The surface this binder covers is a greasy patch with a charged rim. At its center the target offers W10 and L13 from one helix and I26 and I29 from another, with L24 and T25 in the loop just before the second. K14, E27 and E30 add charge along the helices, and a neighboring strand region brings E2, E4, Y5 and K71. The target is RelE, the mRNA-cutting toxin of a bacterial toxin-antitoxin pair, here from Hydrogenothermaceae.

Target sequence: MEIEYSQHFWEQLKERVKSSPVELTIEIIEDTIKNPDFIVEDRKPCREGRVKKIQGRCLKVVVEKEFNKLKVITIFWDRTLRRRGLCK

The binder is a nanobody, numbered sequentially along the chain. Its second and third binding loops, CDR2 and CDR3, did most of the touching at the start. In CDR2, P52, P53, F54, L55 and V59 lay against the greasy patch, while N57 hydrogen-bonded to the target's E27. In CDR3, F107 rested on W10 and I26, and R108 formed a salt bridge with E30.

Starting binder sequence: QVQLQESGGGLVQAGGSLRLSCAASGRTDSLAAMGWFRQAPGKEREFVATVPPFLNNTVYADFVKGRFTLSRDNAKNMVYLQMNSLKPEDTAVYYCGAGDPSSSIDFRKEWAYWGQGTQVTVSS

The structures and the binding outcomes below were all computed; nothing here has been measured. Each candidate is compared with the parent, the best design up to that point.

## Candidate 1: F54→L + I105→F

This pair of swaps, one in CDR2 and one in CDR3, sent computed binding down by a large margin, and the parent stayed. F54 had covered the target's W10 and K14, while I105 only grazed Y5 and W10. With both swaps in place, neither residue could be placed reliably against the target. Leucine is smaller than phenylalanine and lacks its aromatic ring, which may have weakened the hold on W10, but the pair does not show which swap mattered.

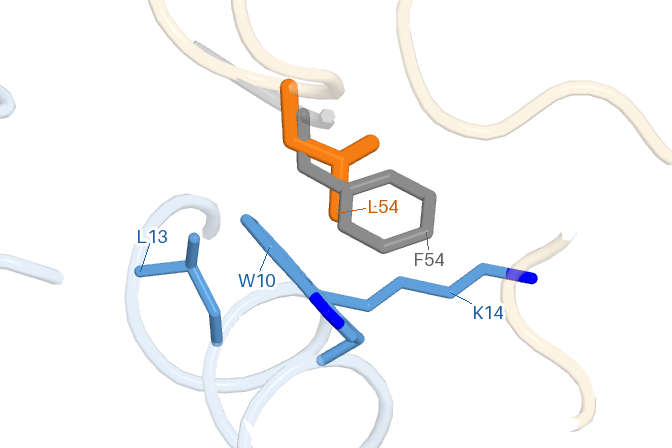
Close-up of F54→L, with the old side chain in gray, the new one in orange and the target's W10, L13 and K14 in blue. Throughout, dashed lines are the polar contacts of just the one model drawn; the discussion ignores those that don't recur across predictions.

## Candidate 2: F54→E + K109→H

Predicted affinity was far lower for this candidate, so the parent was kept. F54 again gave up its contact with W10 and K14, and K109 in CDR3 its slight touch on E2. No dependable placement emerged for either replacement. A likely reason is that glutamate put a charge where a greasy ring had covered W10, although the nearby K14 might have been expected to welcome it.

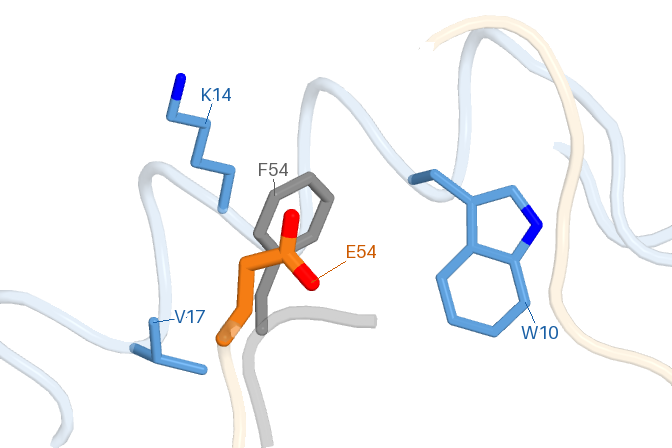
Close-up of F54→E laid onto the parent's pose, with the target's W10, K14 and V17.

## Candidate 3: A32→V

This single swap in CDR1 was computed to be favorable, and it became the new parent. Neither the alanine nor the valine made a steady contact with the target, so the contacts do not explain the gain. Valine is somewhat larger and greasier, and may have helped by filling space within the binder.

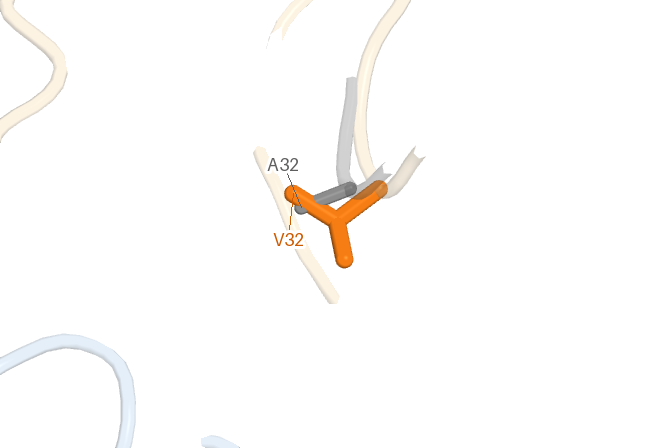
Close-up of A32→V, where no target residue is close enough to be drawn.

## Candidate 4: N57→Q + S104→D

Computed binding went up with these two swaps, which were carried forward together. In CDR2, N57 had touched T25 and hydrogen-bonded to E27. Q57 kept both contacts, reached I26 and added a hydrogen bond to that residue's backbone. In CDR3, S104 had hydrogen-bonded to the backbone of Q7; D104 kept that bond, touched S6 and formed a salt bridge with K71. The longer amide and the new negative charge each plausibly helped, but their shares cannot be separated.

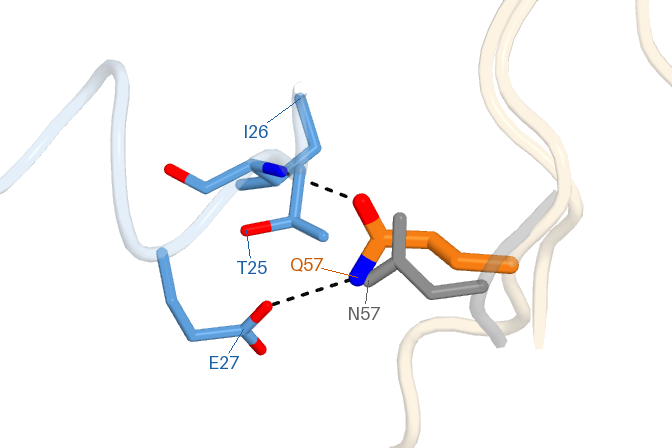
Close-up of N57→Q beside the target's T25, I26 and E27.

## Candidate 5: N56→Q + I105→P

The result was a large drop in computed binding, and the parent was retained. N56 had made only a slight contact with E23, whereas I105 had lain against W10 and hydrogen-bonded to it through its own backbone. Neither new residue could be positioned with confidence. Proline's rigid ring may have disturbed the backbone at 105, though N56→Q was changed at the same time.

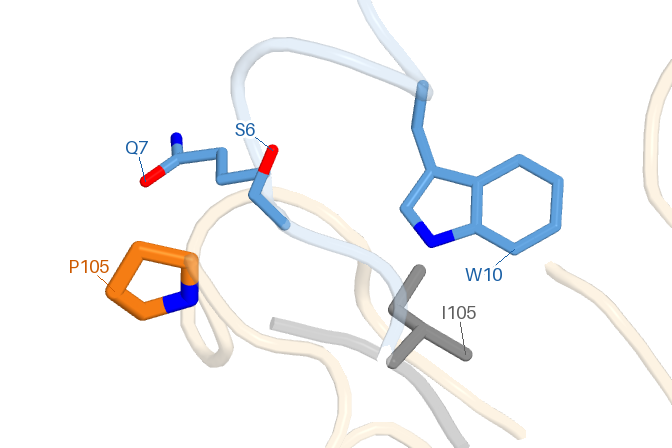
Close-up of I105→P laid onto the parent's pose, with the target's S6, Q7 and W10.

## Candidate 6: F54→I + S102→N

Predicted affinity was lower, and neither swap was kept. I54 still covered W10 and K14 and also reached L13 and V17, so it touched more of the target than F54 had. N102, like S102, made only a glancing contact with Q7. Elsewhere, the backbone of I105 exchanged its hydrogen bond to W10 for one with the backbone of Y5. These contacts do not account for the decline; more neighbors at position 54 did not mean better computed binding.

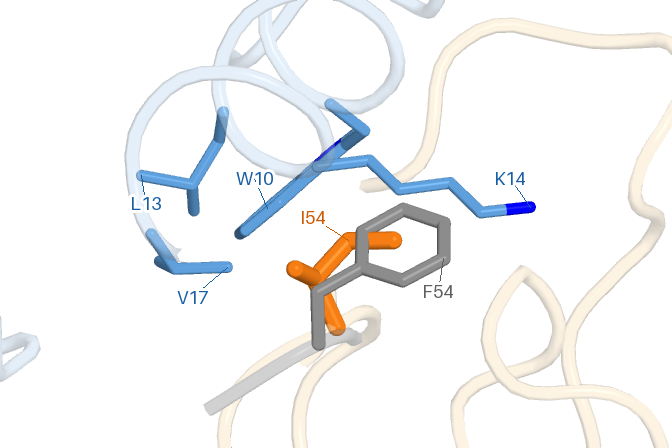
Close-up of F54→I with the target's W10, L13, K14 and V17.

## Candidate 7: P101→S + D104→P

Computed binding was essentially unchanged by these two CDR3 swaps, and the parent stayed in place. Yet the contacts thinned. P101 had hydrogen-bonded to Q7 through its backbone, while S101 only brushed that residue. P104 lost the aspartate's salt bridge with K71 and its bond to the Q7 backbone, and I105 came away from W10. The lost polar contacts may have been worth little in this pose, or something unseen may have offset them.

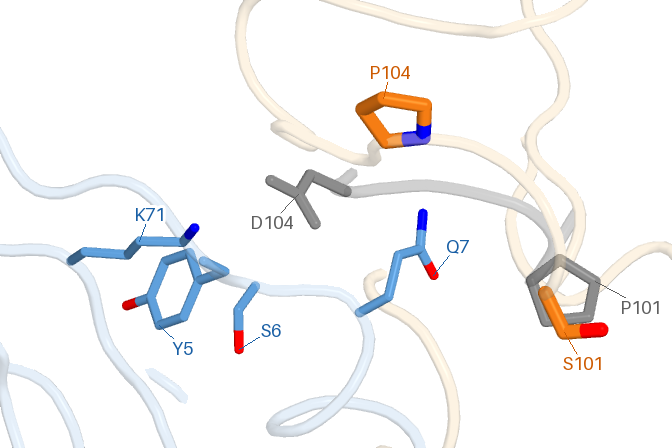
Close-up of P101→S and D104→P with the target's Y5, S6, Q7 and K71.

## Candidate 8: P52→L + F54→L

This CDR2 pair was computed to be favorable and became the new parent. L52 stayed on I26, as P52 had. L54 kept W10 and K14 and added L13. Around them, V32 and P101 now met W10, and L55 moved from T25 to I29, while P53 left W10 and V59 left I26. Two flexible, greasy side chains may have matched the patch better. F54→L had also appeared in candidate 1, with a different partner and the opposite outcome, so its effect seems to depend on its surroundings.

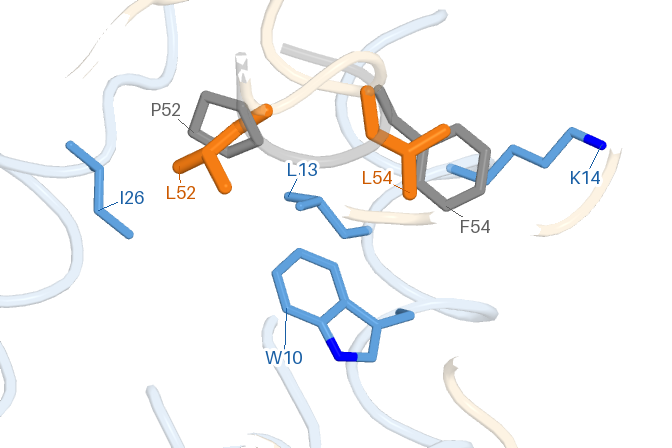
Close-up of P52→L and F54→L with the target's W10, L13, K14 and I26.

## Candidate 9: L52→N + L54→G

Predicted affinity fell steeply, and the parent was kept. L52 had covered I26, and L54 had covered W10, L13 and K14; neither replacement could be placed reliably. Asparagine is polar and glycine has no side chain, so the likeliest reason is that greasy cover was lost from the center of the patch.

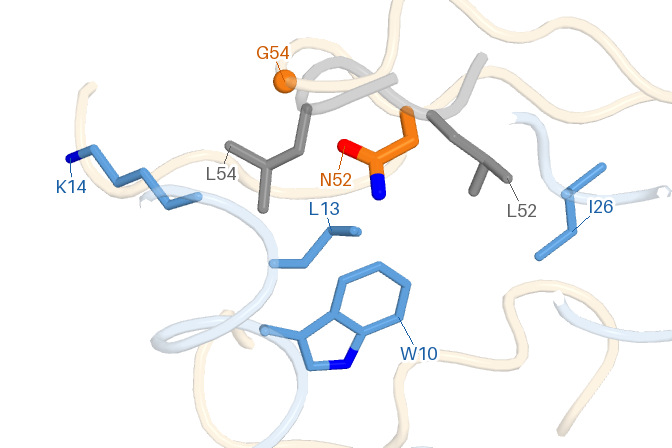
Close-up of L52→N and L54→G laid onto the parent's pose, with the target's W10, L13, K14 and I26.

## Candidate 10: D106→F + R108→N

These two CDR3 swaps were computed to be strongly unfavorable, and the parent remained. D106 had sat near E2, a like charge. F106 instead touched Y5, F9, W10, I26 and I29, but the whole binder shifted. N108 made no steady contact where R108 had held E30 in a salt bridge, and D104 left E4 and K71. The lost charge pairing at E30 may have outweighed the new greasy contacts, though the pair does not isolate it.

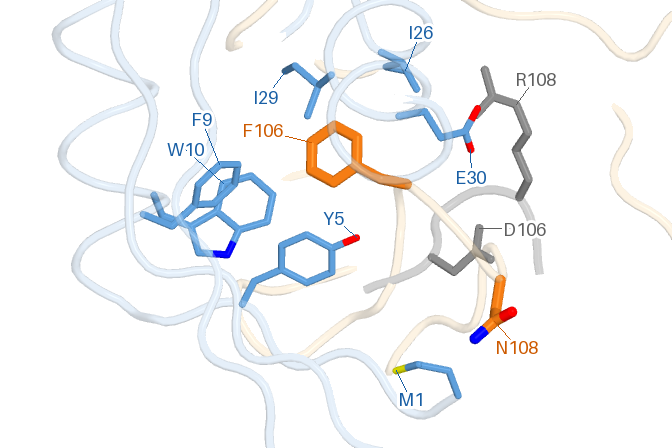
Close-up of D106→F and R108→N, with the old binder laid onto the new pose and the target's M1, Y5, F9, W10, I26, I29 and E30.

## Candidate 11: V32→A + F107→P

Computed binding dropped sharply, and the swaps were not carried forward. V32 had rested on W10, a contact A32 did not make. F107 had lain on Y5 and I26, while P107 touched only W10. P101 also left W10, and D104 left K71. Both swaps removed greasy bulk, a plausible shared cause.

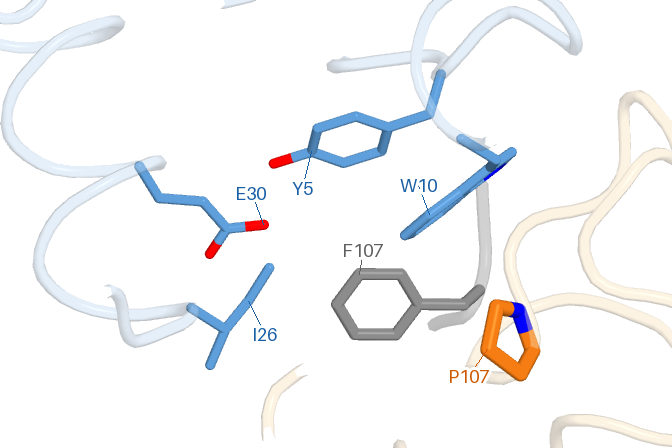
Close-up of F107→P with the target's Y5, W10, I26 and E30.

## Candidate 12: I105→F

Tried alone, this CDR3 swap left computed binding about level, and the parent was retained. The backbone hydrogen bond with Y5 survived, and the new ring touched W10. D104 gained S6 and F107 gained W10, but Q57 lost its contact with the I26 side chain. Small gains and losses may simply have balanced.

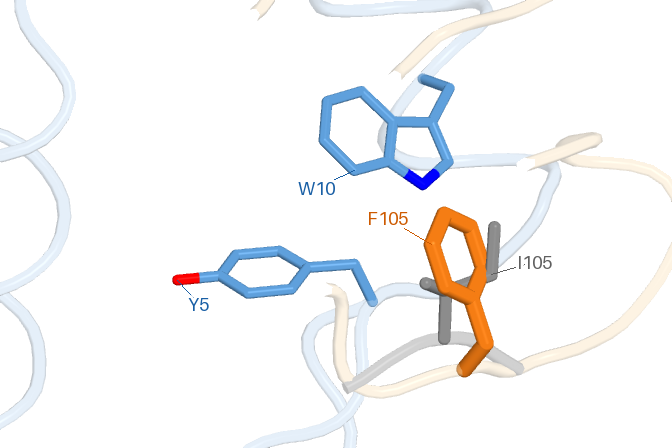
Close-up of I105→F with the target's Y5 and W10.

## Candidate 13: Q57→N + F107→W

Predicted affinity was much lower, so the parent stayed. Strikingly, both new residues kept the listed contacts of the old ones: N57 with T25, I26 and E27, and W107 with Y5 and I26. The visible changes were that L54 left W10 and L55 gained T25. That seems too little to explain so large a fall; tryptophan's extra bulk may have strained the fit.

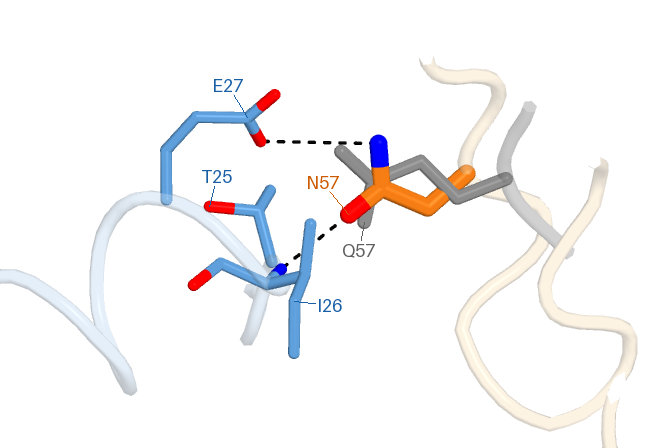
Close-up of Q57→N with the target's T25, I26 and E27.

## Candidate 14: D104→E + I105→L

There was no real change in computed binding, and the parent was kept. E104 preserved the salt bridge with K71 and still lay beside E4. L105 preserved the backbone hydrogen bond with Y5. Both swaps were conservative, one acid for another and one greasy residue for another, which fits the level result.

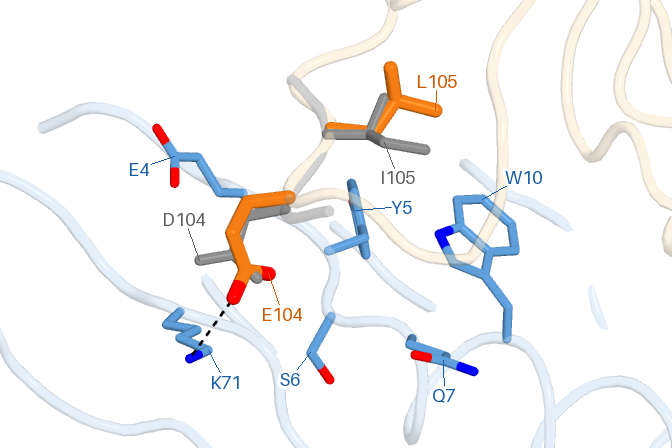
Close-up of D104→E and I105→L with the target's E4, Y5, S6, Q7, W10 and K71.

## Candidate 15: S102→P + F107→H

This CDR3 pair was computed to be highly unfavorable, and the parent stayed. S102 had only skimmed Q7, whereas F107 had covered Y5 and I26. Neither replacement settled into a dependable position. Histidine is more polar than phenylalanine and may have suited that greasy spot poorly, but a rigid proline at 102 could also have contributed.

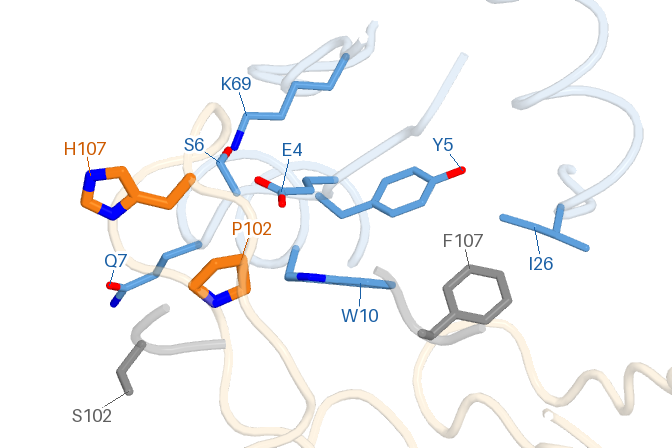
Close-up of S102→P and F107→H laid onto the parent's pose, with the target's E4, Y5, S6, Q7, W10, I26 and K69.

## Candidate 16: Q57→D + D104→R

Computed binding went down heavily, and neither swap was kept. Q57 had bonded to E27 and the I26 backbone, and D104 had paired with K71. Neither new residue could be placed with confidence. Charge offers a likely reason: aspartate would have faced E27, and arginine K71, each a like charge.

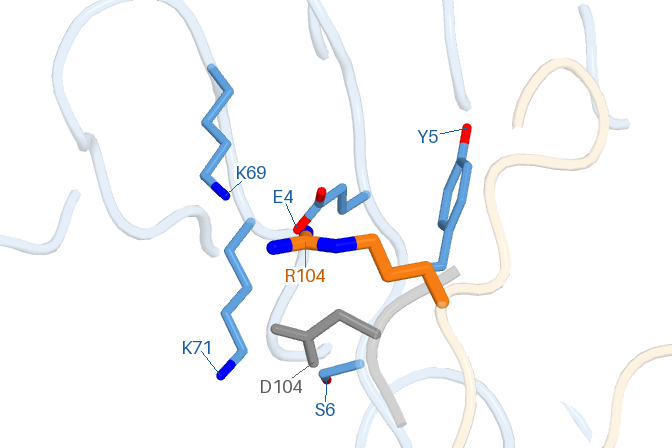
Close-up of D104→R laid onto the parent's pose, with the target's E4, Y5, S6, K69 and K71.

## Candidate 17: M34→I

Predicted affinity was far lower after this single CDR1 swap, and the parent was retained. Neither M34 nor I34 made a steady contact with the target, yet the binder shifted and D104 lost its contacts with E4 and K71. Isoleucine's different shape may have disturbed packing inside the binder, an effect the contacts cannot confirm.

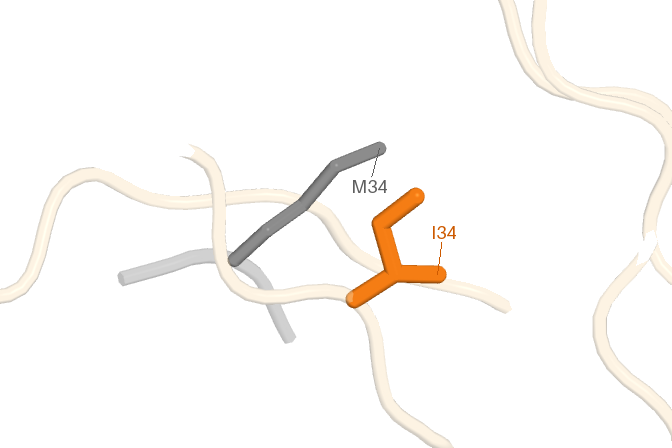
Close-up of M34→I, where no target residue is close enough to be drawn.

## Candidate 18: W111→A + A112→S

These swaps at the far end of CDR3 raised computed binding, and they became part of the new parent. None of the old or new residues steadily touched the target. Elsewhere, P101 gained a backbone hydrogen bond with Q7, F107 gained W10, and D104 moved away from the like-charged E4. Removing the large tryptophan may have let the loop settle differently, but the pair leaves the cause open.

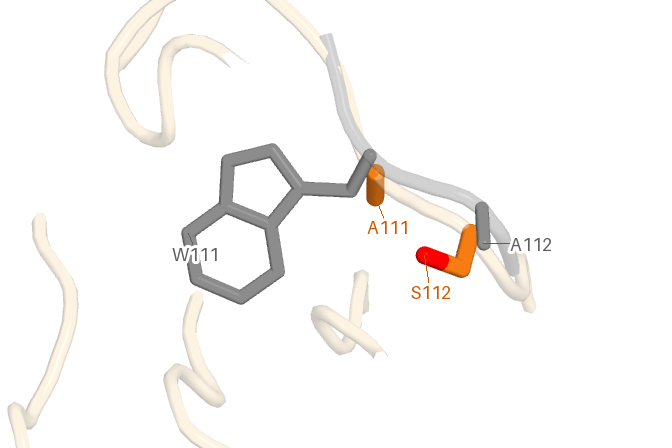
Close-up of W111→A and A112→S, where no target residue is close enough to be drawn.

## Candidate 19: D104→K + R108→Y

Computed binding went down, and the parent was kept. D104 had bonded to the Q7 backbone and paired with K71; K104 instead placed a like charge beside K71. Y108 still touched E30 and hydrogen-bonded to it, but without the salt bridge R108 had made. Loss of charge pairing at both positions is the simplest explanation.

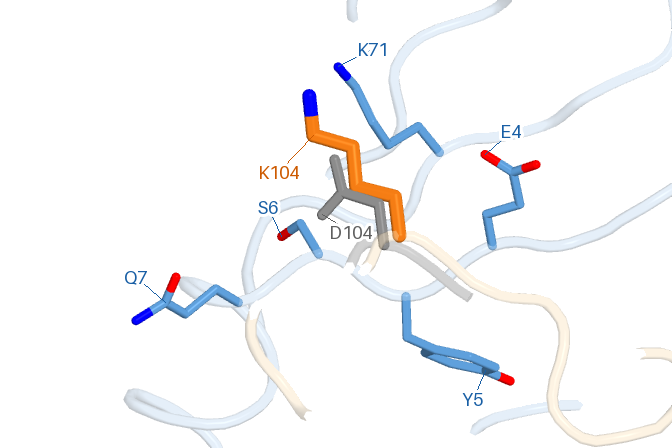
Close-up of D104→K with the target's E4, Y5, S6, Q7 and K71.

## The best design and what the target wants

The best design was therefore candidate 18, which carried A32→V, N57→Q, S104→D, P52→L, F54→L, W111→A and A112→S. Its predicted affinity was far higher than that of the starting binder.

Final binder sequence: QVQLQESGGGLVQAGGSLRLSCAASGRTDSLVAMGWFRQAPGKEREFVATVLPLLNQTVYADFVKGRFTLSRDNAKNMVYLQMNSLKPEDTAVYYCGAGDPSSDIDFRKEASYWGQGTQVTVSS

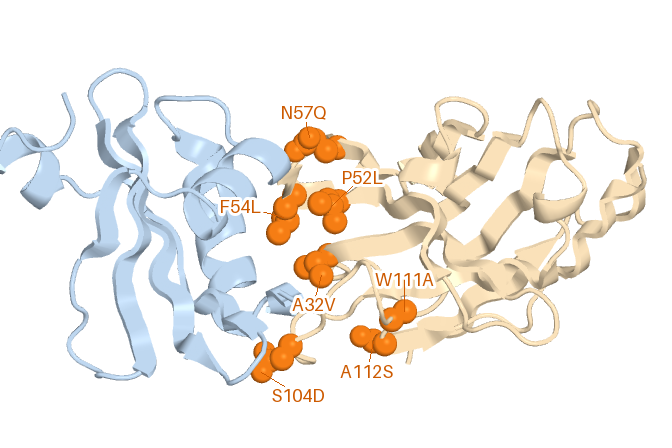
The whole final complex, with the target in pale blue, the binder in pale orange and the side chains that differ from the start as orange spheres.

The predictions favored greasy side chains over the central patch. Leucines at 52 and 54 did well together, covering I26, L13 and K14, while the polar and empty replacements tried there did badly. Leucine at 54 was not favorable in every setting, and isoleucine there did worse alongside a second swap. Phenylalanine at 107, lying on Y5, W10 and I26, looked worth keeping: proline, tryptophan and histidine all coincided with large losses, though always with a partner swap.

At the charged rim, R108 suited E30, and both candidates that replaced it fell. Q57 suited E27 and the I26 backbone; its swaps to asparagine and aspartate also came with losses, again in pairs. An acid at 104 suited K71, and aspartate and glutamate performed alike. Basic residues there accompanied declines, but proline did not, so the acid looked helpful rather than essential. Position 105 tolerated isoleucine, leucine and, when tested alone, phenylalanine; proline came with a large loss.

Residues away from the target mattered too. Valine at 32 helped on its own, isoleucine at 34 hurt on its own, and the paired change at 111 and 112 helped without touching the target. For this surface, the predictions favor a leucine-rich CDR2, an aromatic anchor at 107 and charges opposite to those they face. They advise against polar gaps over the patch, like charges at its rim and casual changes to the residues supporting the loops.